The target is a bacterial response regulatory domain-containing protein.

Target sequence: MSNIVLLEIEEDIRLAAQIVAKNRGIVLKVYADYADYKNHTAEDDKVCSSDESESRQHNFHYIKKPYTAHQLLELISTLG

Starting antibody Fv, numbered sequentially along each chain: VH: QVQLVQSGGEVKKPGASVKVSCKASGYTSTMRGISWVRQAPGQGLEWMGWIDNILDFTKYAQKVQGRVSMTIDTHTSTANMELRSLRSDDTAVYYCAKPVLDPDSTSGNISLDVWGQGTTVTVSS VL: DVVMTQSPLSLPVTLGQPASISCRSSQSLLDSDGNNYLSWFQQRPGQSPRRLIYKVSNRASGVPDRFSGSGSGTDFTLKISRVEAEDVGVYYCMQYTQLPLTFGGGTKVEIK

This is the structural model for those sequences.
């Protein structure tokens, strides 16, 4: 089963994303950026970044800020 | 250092409402999310809920669902918790607490880090 | 909801002696990532709670090394290796593997 991963530099947004995911029973892994994530990679991870440059550099999915809980949940649904 | 400073204690009658405020101060002063926990006299701690203003998310403990509202004013870095239709068993010290993700966590489980000093709410006839 | 049960309810200790507090959960606190999510808090008389331990065994910043946590699954322990006068207070465990967050009933540590 693939992990769904969000890269998000702002700590308060990472916290909010995890509260949203936990409330819906969704497993979401969060990291600040690729530097944090690179030591936790797994095959078949589905990665989304809120940083456009990082998304392009690593061929990750991109979610543009500002985003809402609804937009995040929609993205997770499409990645799963 | 983040500090959470809460509003002063209040005495209320049954059926009234109370609003407790919680203001963040220090270098990281912008408040985007907070948790609320209460402690009845001589009792343990009871989680009341979360609010996050960034993704517009709120979760309340079932025991207070329908009677509680939580808001954050990011302009003033102040969170508010309103508890309506007060009962005598709502008498407690109310704490705000800053949610935190653990270092090196690969799952985003959220604990509580910094706590406010507490606000005593007394509900009596 | 996950029920957290602490023992003992009251723990009189002699200064300089060890103390041990037990916390038991009604469900495993092991999450899908292989970690258990349990914190310990200290509440000194007249004060708000202070986080001591997170993720079972990690000390929060500024917490003396005489505090240690251990355990897994449903059984967890907080130890104070050498009790000091400032350690008087009530200690709470809290699980954060799932919502709602739930606390143990507390253990009151007193100097006898």
């Amino acid at each position: 089963m693939s992990n769904i991963v969000l890269l998000e530099i702002e700590e308060d947004i990472r916290l909010a994303a995890q509260i949203v995911a936990k409330n819906r029973g969704i497993v979401l892994k969060v990291y600040a950026d690729y530097a944090d994530y690179k030591n936790h990679t797994a095959e078949d991870d589905k990665v989304c970044s809120s940083d456009e440059s990082e998304s392009r550099q690593h061929n990750f999915h991109y979610i543009k800020k500002p985003y809402t809980a609804h937009q995040l949940l929609e993205l997770i649904s499409t990645l799963g | 250092q983040v500090q959470l400073v809460q509003s002063g204690g209040e005495v209320k009658k049954p059926g009234a409402s109370v609003k407790v405020s919680c203001k963040a101060s220090g270098y990281t002063s912008t408040m985007r999310g907070i948790s609320w926990v209460r402690q009845a006299p001589g009792q343990g701690l009871e989680w009341m809920g979360w609010i996050d203003n960034i993704l517009d998310f709120t979760k309340y403990a079932q025991k207070v669902q329908g009677r509680v509202s939580m808001t954050i004013d990011t302009h003033t870095s102040t969170a508010n918790m309103e508890l309506r239709s007060l009962r005598s068993d709502d008498t407690a010290v109310y704490y705000c607490a800053k949610p935190v993700l653990d270092p090196d966590s690969t799952s985003g489980n959220i604990s509580l880090d910094v706590w406010g000093q507490g606000t005593t709410v007394t509900v009596s006839s | 909801d996950v029920v957290m049960t602490q023992s003992p309810l009251s723990l009189p200790v002699t200064l300089g002696q060890p103390a041990s507090i037990s916390c038991r959960s009604s469900q495993s606190l092991l999450d899908s990532d292989g970690n258990n999510y349990l914190s310990w808090f200290q509440q000194r008389p007249g004060q708000s709670p202070r986080r001591l331990i997170y993720k079972v065994s990690n000390r929060a910043s500024g917490v003396p090394d005489r505090f240690s946590g251990s355990g897994s699954g449903t059984d967890f322990t907080l130890k104070i290796s050498r009790v000091e006068a400032e350690d008087v207070g009530v200690y709470y465990c809290m699980q954060y593997t799932q919502l709602p967050l739930t606390f143990g009933g507390g253990t009151k540590v007193e100097i006898k």

All structures and outcomes here are computed rather than measured, with each effect judged at the interface of a predicted complex.

The first variant makes three edits in CDR-H2, heavy-chain D52R, L55Y and F57M, and is predicted to bind worse than the starting design. The original residues cover the target helix around A16, I19 and V20, with heavy-chain L55 also reaching target Y67, T68 and A69. The variant has no reliable pose. Larger side chains at 52 and 55 may crowd this mostly nonpolar patch, but no single edit can be blamed.

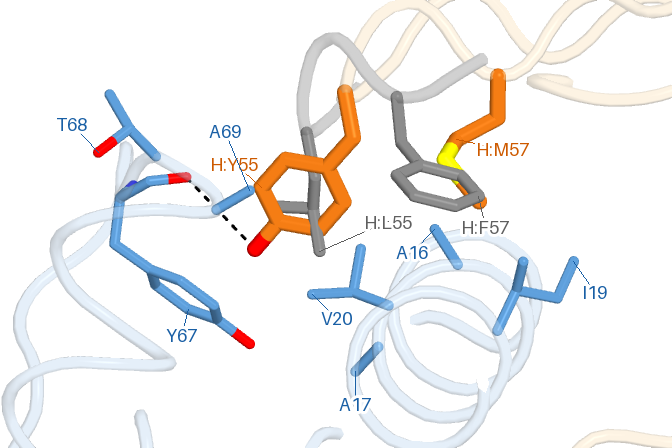
Heavy-chain L55Y and F57M near target A16, V20 and A69, with old side chains gray, new ones orange and target residues blue. Only one of the repeated predictions is pictured each time, with dashes for its possible hydrogen bonds; some don't hold up in repeat predictions, and the text doesn't count them.

Heavy-chain F57N and P99F with light-chain T97W leave the ranking essentially unchanged, so the starting design remains the running best. The pose shifts: heavy-chain 57 keeps target V20 but trades I19 and N23 for A69, and heavy-chain 99 in CDR-H3 goes from grazing target L15 to resting on I19. Light-chain 97 keeps its hydrogen bond to target K22, plausibly because a backbone bond depends little on the side chain.

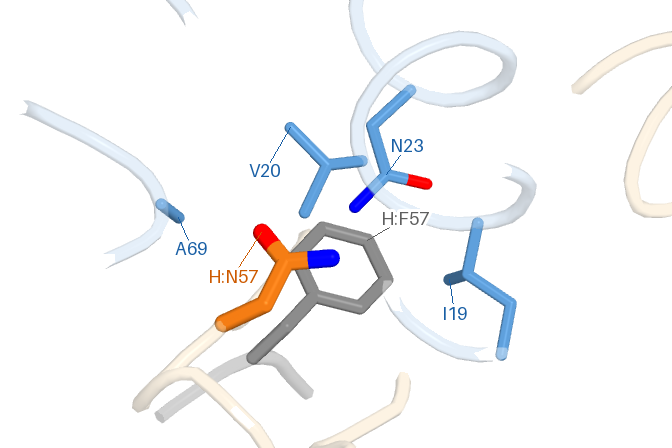
Heavy-chain F57N beside target I19, V20, N23 and A69.

Combining heavy-chain L55I and K98D with light-chain T97K has a strongly negative predicted effect. The complex cannot be modelled with confidence. Isoleucine branches closer to the backbone than leucine and may fit poorly between target A16 and A69, while the new light-chain lysine could repel target K22. Heavy-chain K98 has no stable target contact, so its charge reversal may act indirectly.

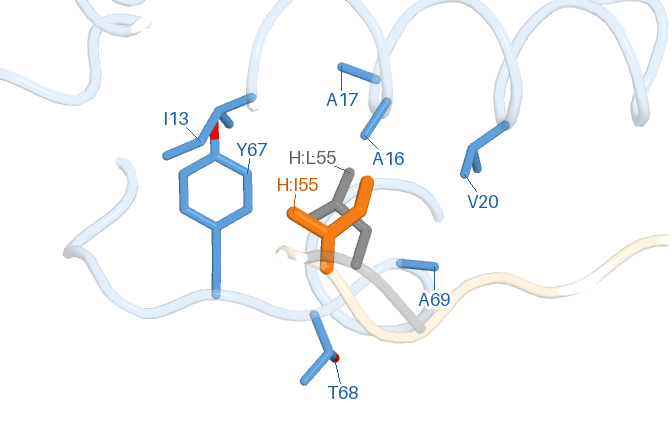
Heavy-chain L55I among target A16, A17, V20 and A69.

Heavy-chain G33N, L101Y and S107N together are predicted to improve binding, and this variant becomes the running best. In CDR-H3, Y101 keeps the leucine's contact with target L15 and extends to E11, as suits a larger ring with a polar tip. Heavy-chain 33 in CDR-H1 still has no steady partner, and 107 still only brushes target Q18 and K22. The tyrosine is the likeliest contributor, though it is not tested alone.

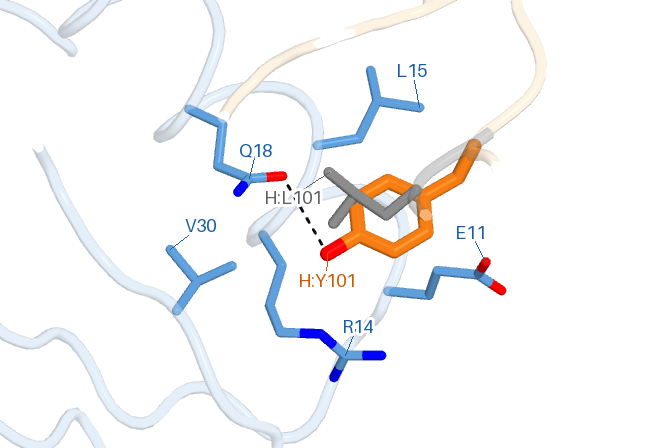
Heavy-chain L101Y with target E11, R14, L15 and Q18.

With heavy-chain F57N alone, the design ranks higher, and the edit is carried forward. The asparagine stays against target V20 and hydrogen-bonds to N23, whose amide the phenylalanine could only lean on. Heavy-chain L55 gains contact with target V20, and heavy-chain Y101 with target R14. These gains apparently outweigh the loss of hydrogen bonds from heavy-chain L55, K59 and T106.

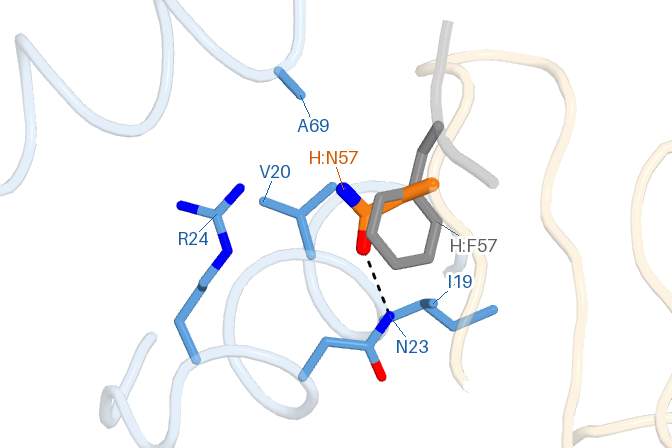
Heavy-chain F57N near target V20, N23 and A69.

Heavy-chain Y101N and I110F plus light-chain D31W give what is expected to be a much weaker binder than the running best. Heavy-chain 101 loses target R14 but keeps L15 and forms hydrogen bonds with E11 and Q18. Heavy-chain F110 meets the same target L15, Q18 and I19 as the isoleucine, and light-chain W31 in CDR-L1 settles against target K22. These contacts do not readily explain so large a drop.

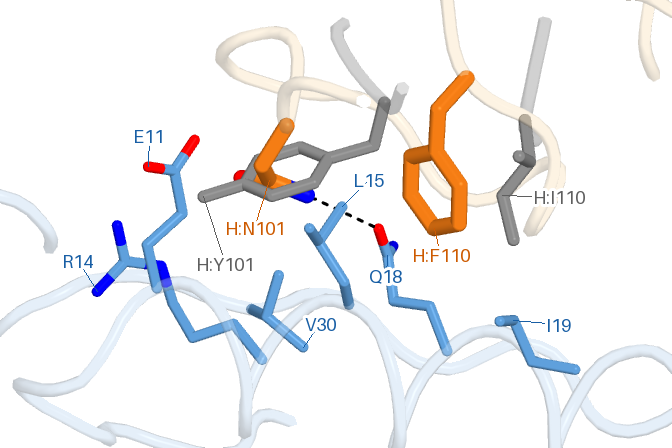
Heavy-chain Y101N and I110F with target R14, L15, Q18 and I19.

On its own, heavy-chain D52L is predicted to impair binding severely. The aspartate lies against target A16 and I19, where a leucine would seem chemically at home, yet the variant finds no dependable pose. Matching a nonpolar surface is evidently not enough in this background.

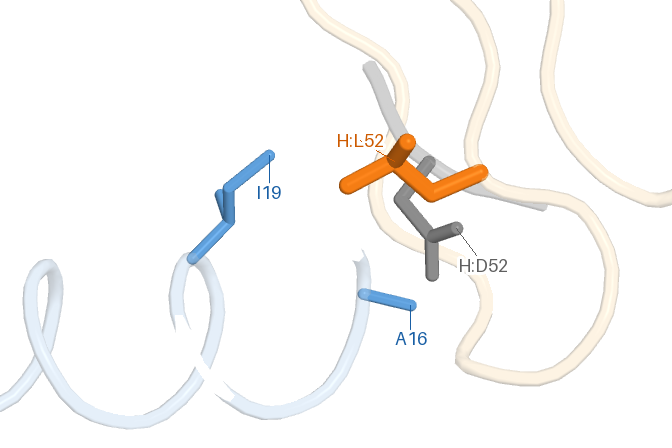
Heavy-chain D52L beside target A16 and I19.

Light-chain L99E, in CDR-L3, ranks far lower than the running best. The leucine rests against target K22. A glutamate could in principle pair with that lysine, but there is no trustworthy pose to support such a salt bridge, and losing the nonpolar contact may be costly here.

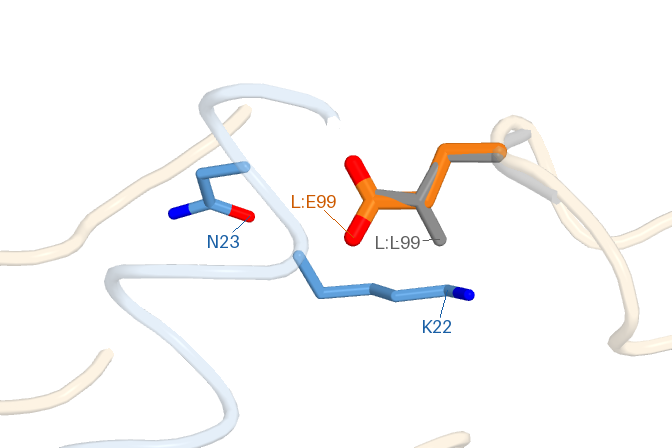
Light-chain L99E near target K22 and N23, with the variant laid onto the earlier design's pose.

A variant carrying heavy-chain L55V and I110V with light-chain D31R is predicted to bind much worse. Its placement on the target is uncertain. Both valines shorten side chains that cover the target helix, around A16 and V20 for heavy-chain 55 and around L15 and I19 for heavy-chain 110. The arginine also puts positive charge near target K22, and any of these changes could contribute.

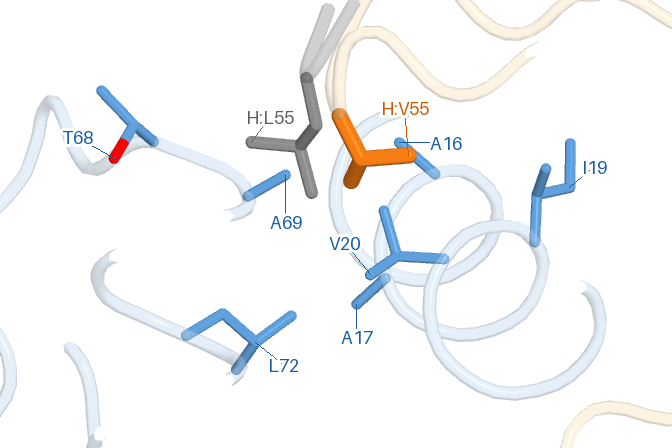
Heavy-chain L55V near target A16, V20 and A69, with the variant superposed on the earlier design's pose.

The predicted effect of heavy-chain W50H, in CDR-H2, is strongly negative. The tryptophan both covers target I19 and hydrogen-bonds to N23, and without it the model settles on no clear pose. Histidine can also form hydrogen bonds, but its smaller ring probably cannot do both jobs.

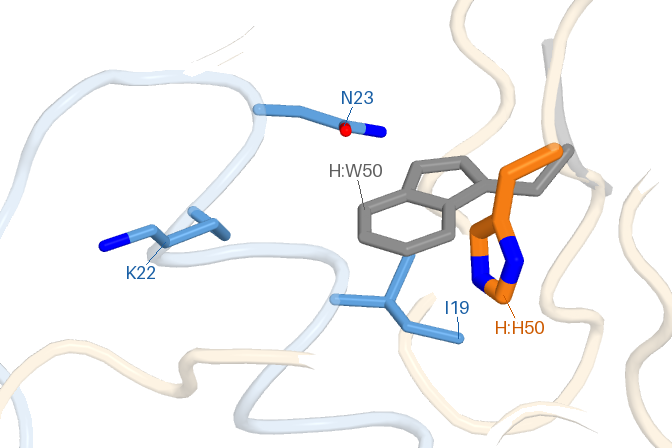
Heavy-chain W50H with target I19, K22 and N23, the variant placed in the earlier design's pose.

Heavy-chain G108N is expected to make a far weaker binder. This CDR-H3 glycine only skims target Q18, yet its replacement leaves the complex poorly defined. The loop may need a backbone conformation that favors glycine, or there may be no room for a side chain.

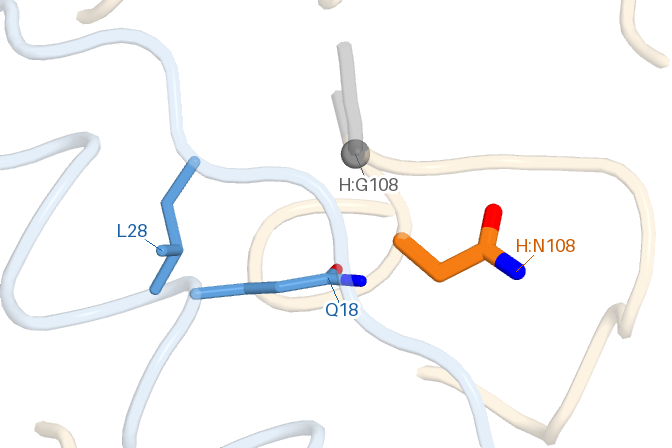
Heavy-chain G108N near target Q18 and L28, with the variant overlaid on the earlier design's pose.

With heavy-chain N33L, the design ranks much lower. The asparagine sits just within reach of target L15 and I19, whereas the leucine presses against D12 and L15. Closer contact does not help here, perhaps because it sets a nonpolar group beside the charged target D12.

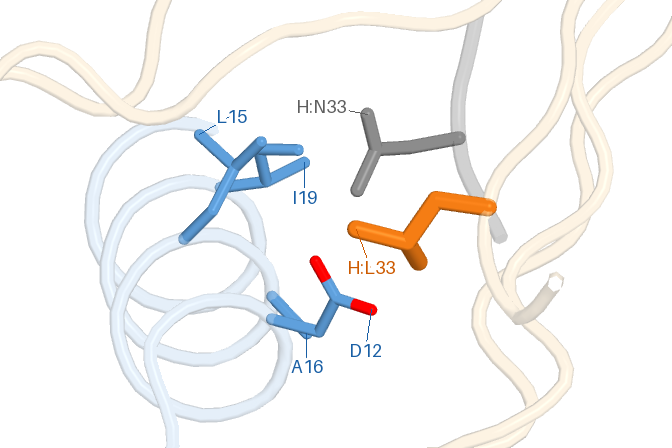
Heavy-chain N33L among target D12, L15, A16 and I19.

Light-chain Y96T, in CDR-L3, is predicted to impair binding. Neither residue touches the target consistently, so the effect appears indirect. Heavy-chain I110 loses target I19, while heavy-chain Y27 and Y101 pick up target D12 and V30, respectively. The light-chain tyrosine may help hold CDR-H3 in position.

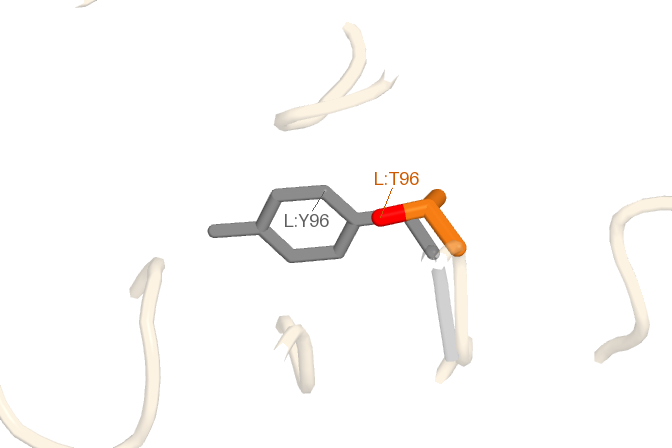
Light-chain Y96T, with the old binder laid onto the new pose and no target residue close enough to draw.

At the same position, light-chain Y96V is predicted to bind worse than the running best. Valine likewise makes no steady target contact. Heavy-chain I110 again leaves target I19, and heavy-chain I54 loses target A16. Since polar and nonpolar replacements of similar size behave alike, the missing aromatic bulk is the likelier cause.

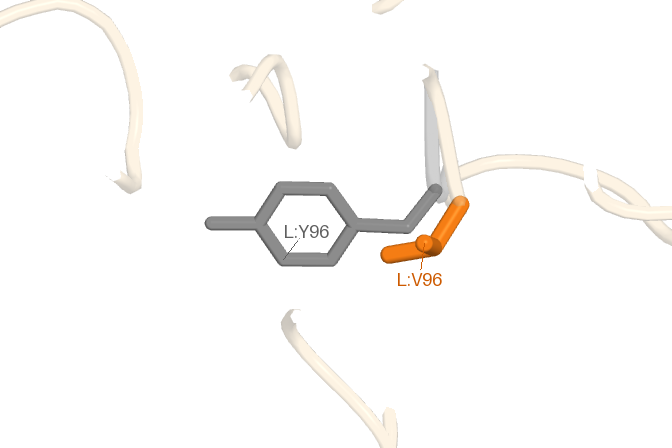
Light-chain Y96V, with the old binder superposed on the new pose and no target residue within drawing range.

Together, heavy-chain T30S, D52R and L55I have a large negative predicted effect. No convincing pose emerges. Heavy-chain T30 in CDR-H1 only grazes target D12, so suspicion falls more on the long, charged arginine facing target A16 and I19, and on the altered branching next to target A69. The variant cannot separate these possibilities.

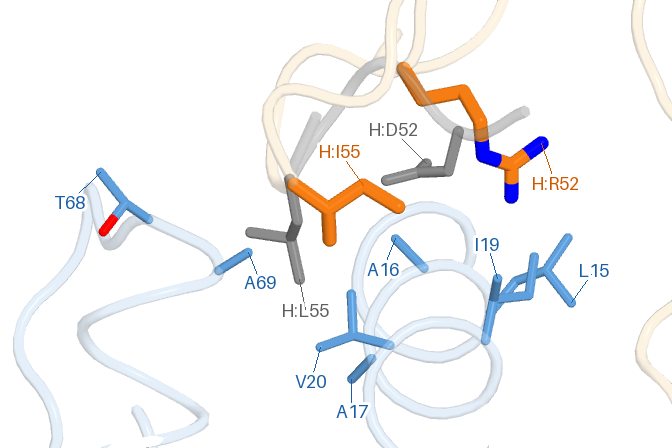
Heavy-chain L55I and D52R with target A16, I19, V20 and A69.

Heavy-chain D52L and N57F with light-chain L99E are predicted to improve binding greatly, and all three edits pass into the running best. Heavy-chain L52 offers target A16 and I19 a nonpolar partner in place of a carboxylate. The restored heavy-chain F57 gives up the hydrogen bond to target N23 and lies across V20, N23 and A69, while light-chain 99 moves from touching target K22 to hydrogen-bonding with N23.

Elsewhere, heavy-chain N33 bonds to the backbone of target D12, heavy-chain L55 regains its backbone bond with target A69, and heavy-chain D56 meets target T68, though heavy-chain I54 and L55 shed some packing. Both D52L and L99E rank far lower when made singly alongside heavy-chain N57, so their value seems to depend on each other, on F57, or on both.

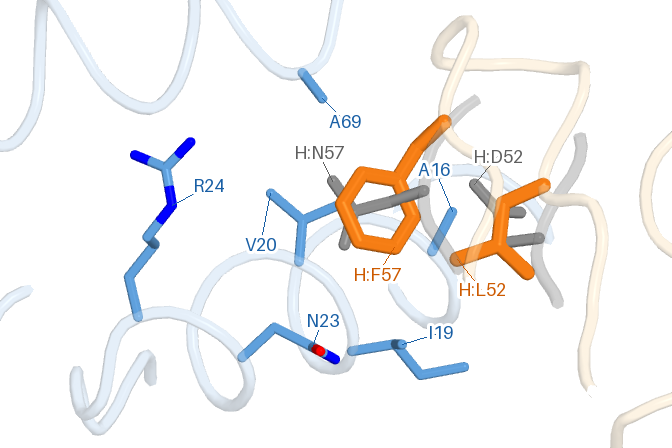
Heavy-chain N57F and D52L with target A16, I19, V20, N23 and A69.

Against this running best, heavy-chain F57L and Y101H with light-chain D31T rank far lower. Heavy-chain L57 only skims target V20 and N23 and no longer reaches A69, and the backbone bond between heavy-chain L55 and target A69 disappears. Heavy-chain H101 keeps target L15 and Q18 and adds V30, but loses E11 and the hydrogen bonds to the helix backbone. Light-chain 31 gives up only a marginal contact with target K22, so the smaller heavy-chain residues are the more plausible cause.

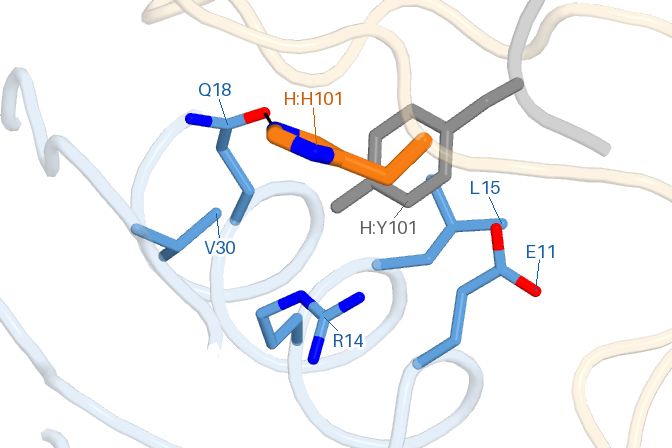
Heavy-chain Y101H with target E11, R14, L15, Q18 and V30.

Heavy-chain N33P is expected to give a much weaker binder. Proline touches target D12 and L15 but has no donor to replace the asparagine's hydrogen bond to the D12 backbone, and it may distort CDR-H1. Heavy-chain R32 loses its salt bridge to target E10, and heavy-chain K59 its bond to target N23. A new salt bridge between light-chain D31 and target K22 does not appear to compensate.

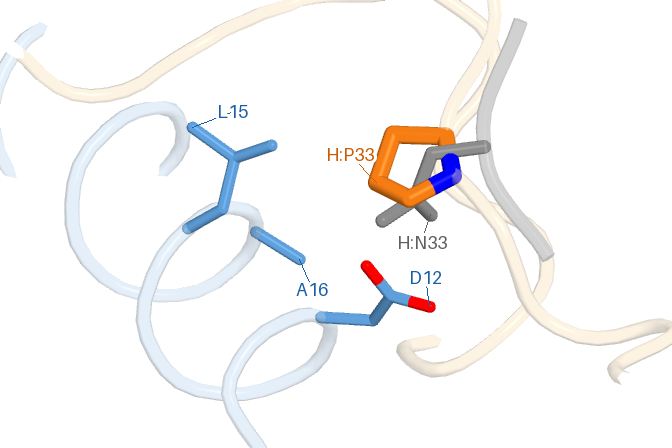
Heavy-chain N33P beside target D12, L15 and A16.

The best design overall carries heavy-chain G33N, D52L, L101Y and S107N and light-chain L99E. It ranks far higher than the start, and its interface is confidently predicted.

Final sequence: VH: QVQLVQSGGEVKKPGASVKVSCKASGYTSTMRNISWVRQAPGQGLEWMGWILNILDFTKYAQKVQGRVSMTIDTHTSTANMELRSLRSDDTAVYYCAKPVYDPDSTNGNISLDVWGQGTTVTVSS VL: DVVMTQSPLSLPVTLGQPASISCRSSQSLLDSDGNNYLSWFQQRPGQSPRRLIYKVSNRASGVPDRFSGSGSGTDFTLKISRVEAEDVGVYYCMQYTQEPLTFGGGTKVEIK

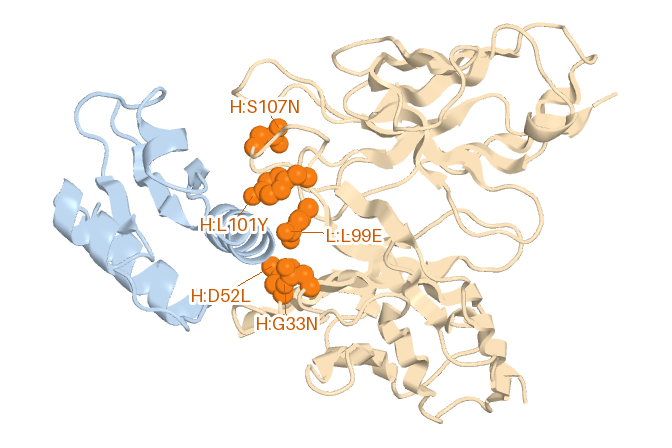
The whole final complex, with the target pale blue, the binder pale orange and side chains that differ from the start as orange spheres.

The predictions favor a binder that covers the nonpolar face of the target helix, L15, A16, I19 and V20, and continues onto Y67, T68 and A69. Heavy-chain W50, L52, L55, F57 and I110 provide that cover with aromatic and aliphatic side chains. Leucine at 52 is favored only in company with heavy-chain F57 and light-chain E99; without L52 and E99, asparagine ranks higher at 57.

Around this patch, the predictions favor polar partners: heavy-chain R32 for target E10, heavy-chain N33 for the target D12 backbone, and heavy-chain K59 and light-chain E99 for target N23. Tyrosine at heavy-chain 101 supplies both packing and hydrogen bonds around target L15 and Q18.

They disfavor histidine at heavy-chain 50, leucine or proline at 33, asparagine in place of G108, and small replacements for light-chain Y96. Every variant that replaces heavy-chain L55, Y101 or I110 also ranks lower, though always with other edits present. Added contact alone does not ensure better predicted binding, and an edit that ranks lower by itself can still belong to a favored combination.